# Fitting a nanobody to the chloroplast ATP synthase epsilon chain

The site on the chloroplast ATP synthase epsilon chain posed a problem of mixed chemistry. Its strands and loops set nonpolar side chains beside acidic ones and exposed backbone, with a helix at one edge. A binder had to displace water from this surface without leaving buried polar groups unpaired.

Target sequence: MSIHISIIAPDRTVWDANAEEVILPSSTGQLGILKGHAPLLTALDIGVMRVRVDRDWTPIVLLGGFAEIENDELTILVNGAEEASQIDRDQAQRDLEEMTVKFNEATTNKERIEATQNLRKARARLQAVSA

Starting nanobody: EVQLQASGGGLVQAGGSLRLSCAASGSFSGKLLWAWYRQSPGKERELVAKSYGTWTKEADSVKGRFTISNDAAKNTVDLQMNSLKPEDTAVYYCNAVILGYGGSGLYANDVWGQGTQVTVSS

The predicted pose of the binder on its target:
């Protein structure tokens, strides 16, 4: 009972594995993928993807992109990805505090857009390392 | 708004080669998910190839004969078609998927070029 997953950044394949279940940060909310899922193309938000093999869940931070599922092949095309094992929890907490300050200080439309995306990234990174 | 302009089609003898090109114009950010599709008379439109950054995937029916490539600096995608067969005769369409922001937040925006005719004579 498996789905084949490929996570692809513009310059490399980031992650390639088989899994039993995937939860994606779809633009419309969390999206669960199991074997037999109908064909779908969806936008992915900045957030945490979770991949289950047996009873083990692996969190992976995604920096936005697309997901396509067809014939139990899940292709995830992203701007960037970071596996939770690569994230230092204390640094993620400090980054979140810093990005929260920058978000609160933003005054122009450009600053607000950038600060919002950076804040979402910081939250996702901390979420990925916080059980 | 993003627009796609395809070119390069035409008539070629079996065994010959053609190169299709598609250019994106307009305002967008990030990398495009490129694709080429084709539609033969009386058949449904089918995927020929996809490209994202350095990643590519060609349909089994054209693998080894067709090569998709993109140029991020020019925002173009090409389809090099070698060893052409009469069965490759079709209207070819380029397609791009981009991320967009709208009133409901982030969404995937699917954009199509006009078709270009490829005819392979025996």
């Amino acid at each position: 009972m498996s789905i084949h997953i490929s996570i692809i950044a513009p310059d490399r394949t980031v992650w390639d594995a088989n899994a039993e279940e995937v939860i994606l940060p779809s633009s419309t909310g969390q999206l669960g993928i199991l074997k037999g899922h109908a064909p779908l193309l969806t936008a992915l938000d900045i957030g945490v993807m979770r991949v289950r093999v047996d009873r083990d869940w692996t969190p992976i931070v995604l920096l936005g992109g697309f997901a396509e599922i067809e014939n139990d092949e899940l292709t995830i095309l992203v701007n960037g990805a970071e596996e939770a094992s690569q994230i230092d929890r204390d640094q993620a907490q400090r980054d979140l505090e810093e990005m929260t300050v920058k978000f609160n200080e933003a005054t122009t439309n450009k600053e607000r857009i950038e600060a919002t995306q950076n804040l979402r990234k910081a939250r996702a990174r901390l979420q990925a390392v916080s059980a | 708004e993003v627009q796609l302009q395809a070119s390069g089609g035409g008539l070629v003898q079996a065994g010959g080669s053609l190169r299709l090109s598609c250019a994106a114009s307009g305002s967008f950010s990030g990398k495009l998910l490129w694709a080429w599709y084709r539609q033969s008379p009386g058949k449904e439109r089918e995927l020929v190839a996809k490209s994202y950054g350095t990643w590519t995937k060609e349909a089994d029916s054209v693998k080894g004969r067709f090569t998709i490539s993109n140029d991020a600096a020019k925002n173009t995608v090409d389809l090099q078609m070698n060893s052409l067969k009469p069965e490759d005769t079709a209207v070819y369409y380029c397609n791009a998927v981009i991320l967009g922001y709208g009133g409901s937040g982030l969404y995937a925006n699917d954009v199509w070029g006009q078709g270009t005719q490829v005819t392979v004579s025996s």

All structures and binding effects here came from computation, not measurement. Numbering runs sequentially along each chain rather than following an antibody scheme.

At the start, the binder's CDR1 and CDR2 covered the region around target Pro10 and Leu77, while CDR3 lay across target Phe66 and reached toward Asp45 and Gln117.

## 1. Leu99→Asp

Leu99→Asp, in CDR3, reduced predicted binding, so the starting design remained the baseline. The leucine had rested on target Gly65 and Phe66, and with aspartate the nanobody could not be placed reliably. A carboxylate was probably too costly to strip of water against that nonpolar surface.

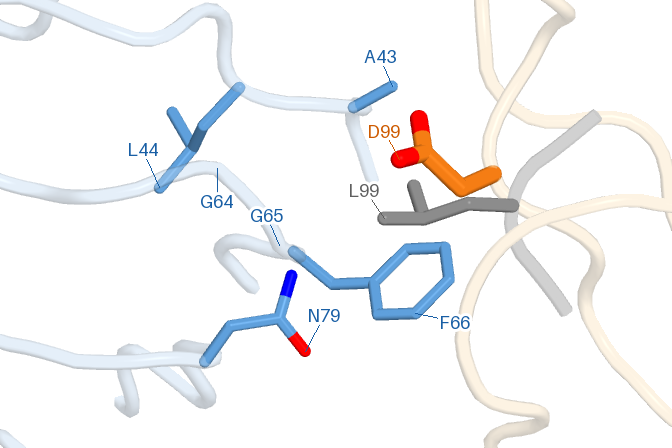
Leu99→Asp near target Gly65 and Phe66, with the old side chain gray, the new one orange and target residues blue. These views use one predicted model apiece and draw its polar contacts as dashes; only those that persist from model to model count as bonds in the text.

## 2. Lys57→Arg, Glu58→Tyr, Leu106→Tyr

Together, Lys57→Arg and Glu58→Tyr in CDR2 and Leu106→Tyr in CDR3 improved predicted binding and became the baseline. Arg57 hydrogen-bonded to target Thr75, whereas the lysine had lacked a steady partner. Neither residue at position 58 made lasting contact. Tyr106 kept the leucine's contact with target Asp45 but traded Leu44 and a backbone hydrogen bond to Ser27 for Ile46 and Gly64. No single change could be credited.

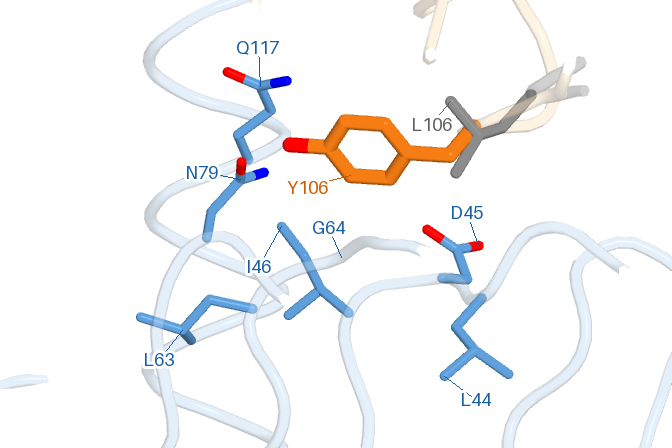
Leu106→Tyr beside target Leu44, Asp45, Ile46 and Gly64.

## 3. Tyr106→Val

With Tyr106→Val, predicted binding improved, and the valine was carried forward. It left target Ile46 and Gly64 to nestle against Ser27, Ala43 and Asp45. Elsewhere, binder Leu99 reached target Ala43 and binder Arg57 formed a salt bridge with target Glu68, although binder Tyr101 eased off target Gln117. The compact side chain may have let CDR3 settle differently.

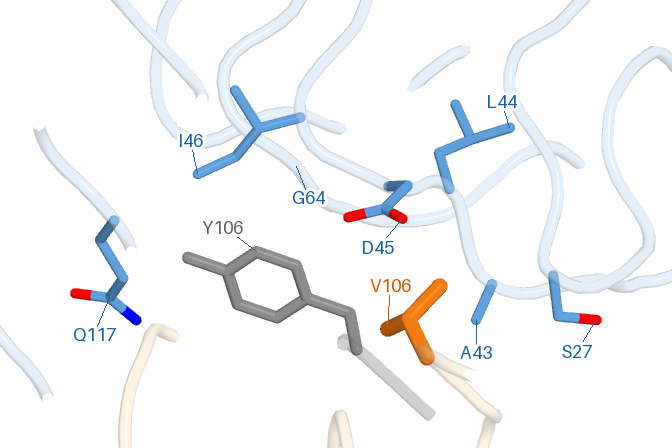
Tyr106→Val among target Ser27, Ala43, Asp45 and Ile46.

## 4. Val106→Leu

Val106→Leu sharply reduced predicted binding, and the baseline kept valine. Leucine only grazed target Ser27, Leu44, Asp45 and Gly64, and binder Leu99 lost target Ala43. Since the larger tyrosine had made firm contacts here, shape seemed a likelier cause than bulk.

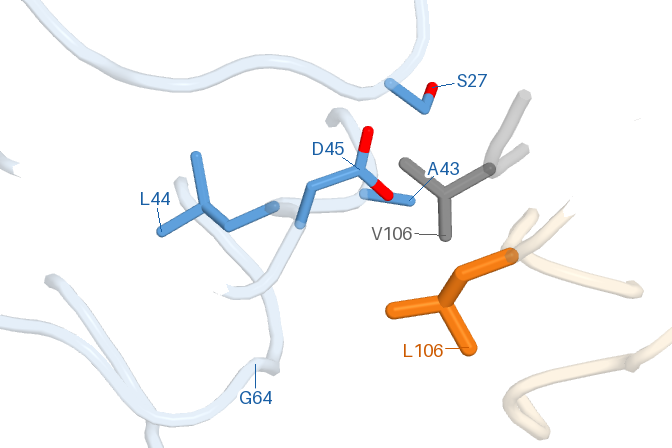
Val106→Leu with target Ser27, Ala43, Leu44 and Asp45.

## 5. Ser104→Arg

Predicted binding was essentially unchanged by Ser104→Arg in CDR3, which was not kept. The serine had merely brushed target Ser27, and the arginine found no steady partner, so its charge presumably stayed in solvent.

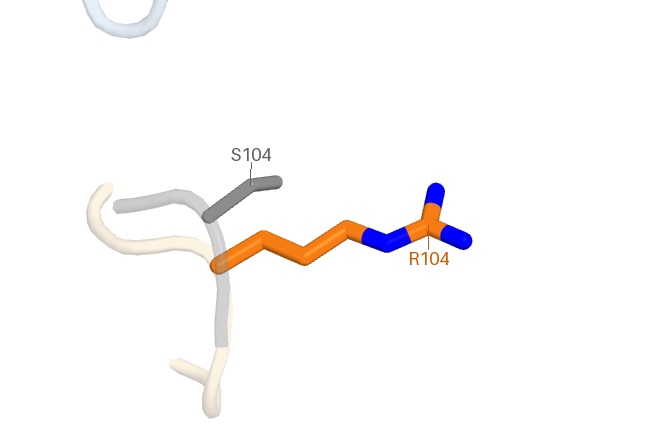
Ser104→Arg, with no target residue near enough to draw.

## 6. Lys31→Arg, Tyr52→Phe, Leu99→Phe

Combining Lys31→Arg in CDR1, Tyr52→Phe in CDR2 and Leu99→Phe in CDR3 greatly reduced predicted binding, and the baseline stood. Arg31 stayed on target Pro10 and added a backbone hydrogen bond to Asn79. Phe52 still touched target Pro10, Leu77 and Val78, but lost Phe66 and, lacking a hydroxyl, the hydrogen bond to the Val78 backbone. Phe99 exchanged target Ala43 for Gly64 and Asn79, and binder Tyr101 regained target Gln117. The missing hydrogen bond or crowding at position 99 could have outweighed these additions, but neither was tested alone.

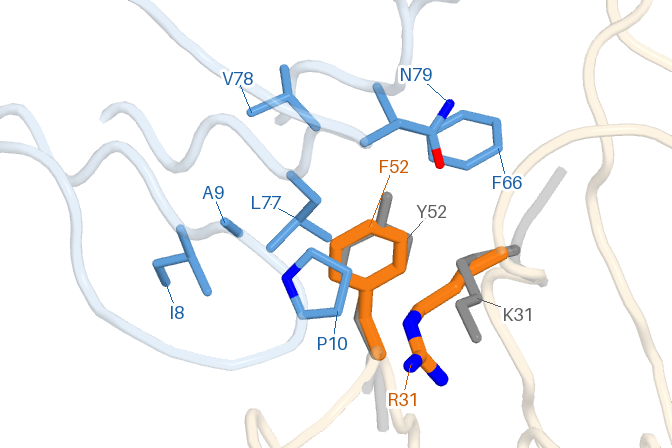
Tyr52→Phe and Lys31→Arg around target Pro10, Leu77, Val78 and Asn79.

## 7. Thr54→Arg

Thr54→Arg in CDR2 left predicted binding about where it was, and threonine stayed. Arginine preserved the backbone-to-backbone hydrogen bond with target Pro10, while threonine's additional bond to that backbone gave way to contact with target Asp11. The loss and gain may have roughly cancelled.

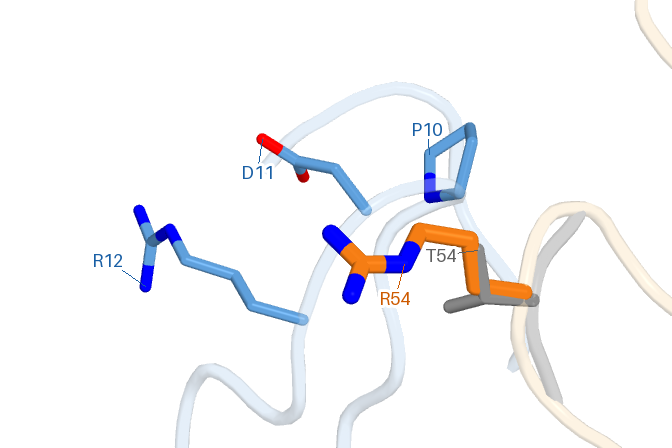
Thr54→Arg beside target Pro10, Asp11 and Arg12.

## 8. Val97→Trp

Val97→Trp in CDR3 improved predicted binding and entered the baseline. Both side chains lay against target Leu41 and Phe66, but the broad indole probably covered this nonpolar patch more fully. Binder Ala108 also gained contact with target Ala43.

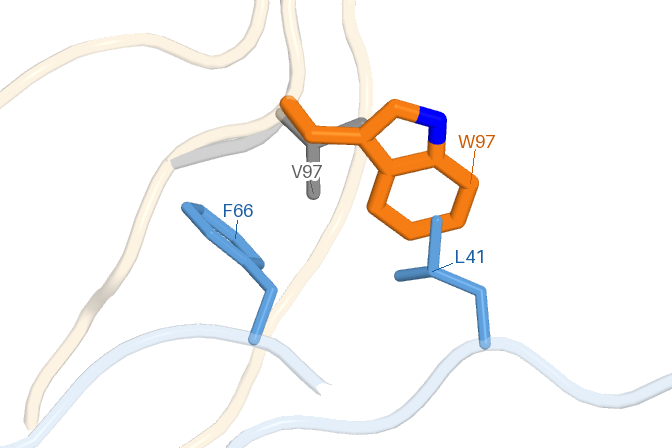
Val97→Trp against target Leu41 and Phe66.

## 9. Ser29→Phe, Trp97→Val, Val106→Leu

A design carrying Ser29→Phe, Trp97→Val and Val106→Leu showed much reduced predicted binding and was dropped. Position 29, in CDR1, made no steady contact before or after. Val97 still met target Leu41 and Phe66, while Leu106 kept target Ala43 and Asp45 but lost Ser27. Both CDR3 residues had been the poorer choice in single comparisons, which made them the likely causes.

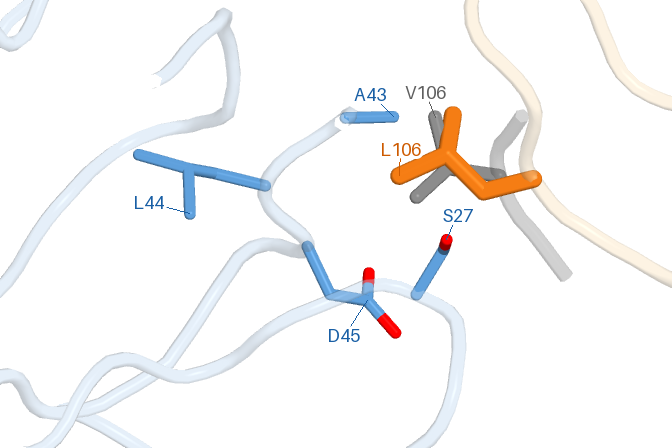
Val106→Leu near target Ser27, Ala43 and Asp45.

## 10. Tyr101→Leu, Val106→Tyr, Asn109→Tyr

The CDR3 changes Tyr101→Leu, Val106→Tyr and Asn109→Tyr improved predicted binding, and all were kept. Where Tyr101 had only skimmed target Gln117, Leu101 sat against both Ile113 and Gln117 on the helix. Tyr106 returned to target Asp45, Ile46 and Gly64, and binder Leu99 lost target Ala43. Position 109 had no steady partner either way. Because tyrosine at 106 had earlier trailed valine, the helix contact was a plausible source of the gain, though it was not isolated.

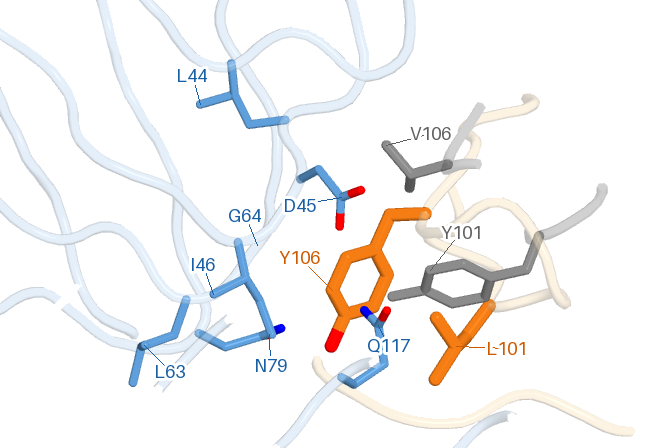
Val106→Tyr and Tyr101→Leu with target Asp45, Ile46, Gly64 and Gln117.

## 11. Lys31→Gln, Leu33→Asp, Leu99→His

After Lys31→Gln, Leu33→Asp and Leu99→His, predicted binding fell steeply, and none was retained. In the baseline, Lys31 had touched target Pro10, Leu33 had covered target Phe66 and Leu77, and Leu99 had lain over target Gly65 and Phe66. The variant had no trustworthy bound arrangement, possibly because polar and charged groups now faced the nonpolar center of the site.

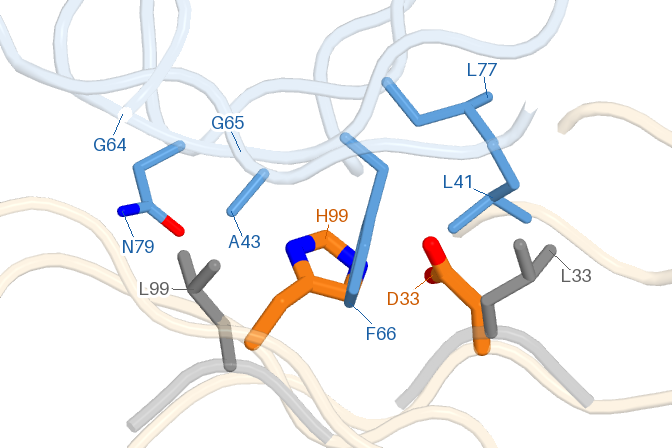
Leu99→His and Leu33→Asp, laid onto the baseline's pose, near target Gly65, Phe66 and Leu77.

## 12. Leu33→Val

Leu33→Val in CDR1 strongly reduced predicted binding, so leucine stayed. Valine still reached target Phe66 and Leu77, but other contacts shifted. Binder Thr54 lost a hydrogen bond to the target Pro10 backbone, and binder Ala108 left target Ala43 and Phe66. Meanwhile, binder Tyr52 gained target Ile8 and Ala9, and binder Arg57 hydrogen-bonded to target Thr75. Leucine's extra length may have set how the whole nanobody sat.

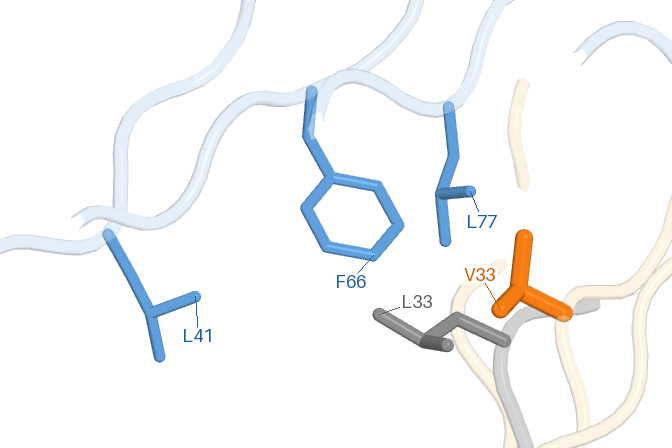
Leu33→Val facing target Leu41, Phe66 and Leu77.

## 13. Trp97→Val, Leu101→Tyr, Tyr106→Leu

Restoring starting residues through Trp97→Val, Leu101→Tyr and Tyr106→Leu reduced predicted binding by a wide margin, leaving the baseline in place. Val97 offered target Leu41 and Phe66 a smaller surface, and Tyr101 had no steady hold on the helix. Leu106 moved to target Ala43, with a backbone hydrogen bond to Ser27. Binder Leu99 regained target Ala43, and binder Arg57 swapped its salt bridge with target Glu68 for a hydrogen bond to Thr75. Poorer nonpolar coverage by CDR3 probably contributed.

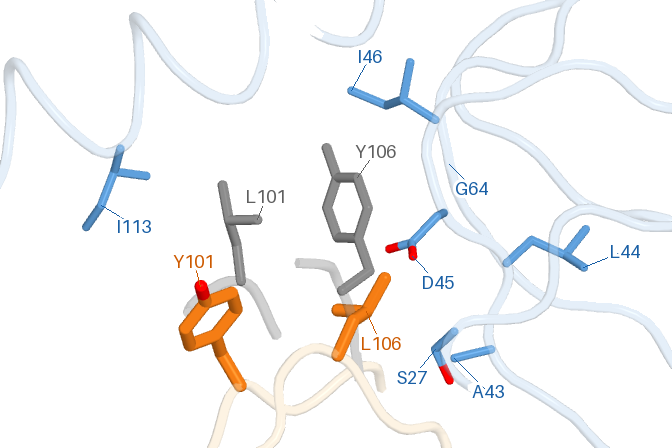
Tyr106→Leu and Leu101→Tyr with target Ser27, Ala43, Asp45 and Ile113.

## 14. Trp55→Tyr

Predicted binding was reduced by Trp55→Tyr in CDR2, and tryptophan was retained. Both rings contacted target Ile8, Thr75 and Leu77, so the contacts alone did not explain the loss. The smaller ring may have buried less of that surface.

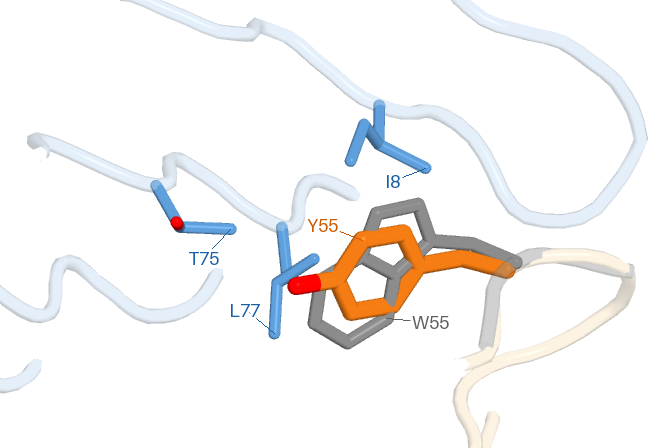
Trp55→Tyr over target Ile8, Thr75 and Leu77.

## 15. Leu33→Gln, Tyr52→Gly, Leu99→Val

Leu33→Gln, Tyr52→Gly and Leu99→Val together brought a large reduction in predicted binding and were discarded. The leucines had flanked target Phe66, and the tyrosine had engaged target Pro10, Leu77 and Val78. No dependable complex emerged, probably because added polarity, a deleted ring and a shorter side chain removed too much central packing.

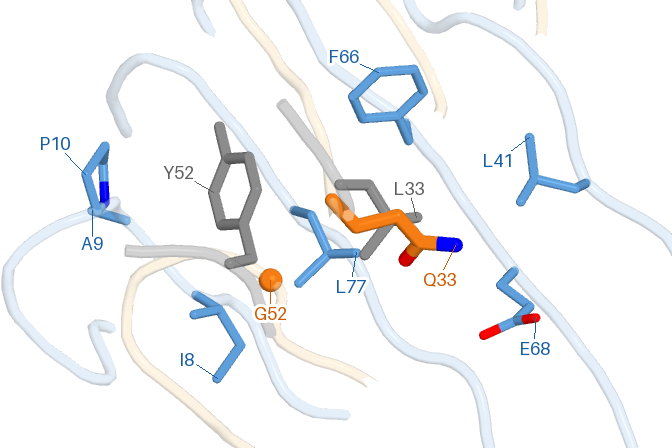
Tyr52→Gly and Leu33→Gln, laid onto the baseline's pose, near target Pro10, Phe66 and Leu77.

## What this target wants from a binder

Design 10 was the best overall, with a confidently modelled interface and predicted binding greatly improved over the start. It carried Lys57→Arg, Glu58→Tyr, Val97→Trp, Tyr101→Leu, Leu106→Tyr and Asn109→Tyr.

Final sequence: EVQLQASGGGLVQAGGSLRLSCAASGSFSGKLLWAWYRQSPGKERELVAKSYGTWTRYADSVKGRFTISNDAAKNTVDLQMNSLKPEDTAVYYCNAWILGLGGSGYYAYDVWGQGTQVTVSS

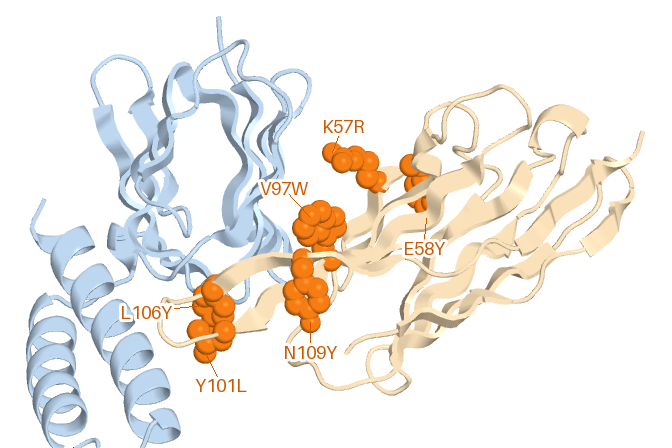
The final complex, with the target pale blue, the binder pale orange and side chains that differ from the start as orange spheres.

The predictions favored a closely fitted nonpolar core over target Leu41, Phe66 and Leu77, with leucines at binder positions 33 and 99 and tryptophans at 55 and 97. Around it, the favored design used binder Tyr52 and Thr54 to hydrogen-bond to target backbone, Lys50 and Arg57 to pair with target Glu68, and Leu101 to meet the helix, although their separate benefits were not established. At binder position 106, valine beat both tyrosine and leucine in direct comparisons, while tyrosine served well alongside Leu101 and Tyr109.

Arginine at binder position 54 or 104 offered no clear predicted gain. The predictions argued against leucine at 106, against smaller side chains at 33, 55 or 97, and against placing charged or polar groups over target Phe66.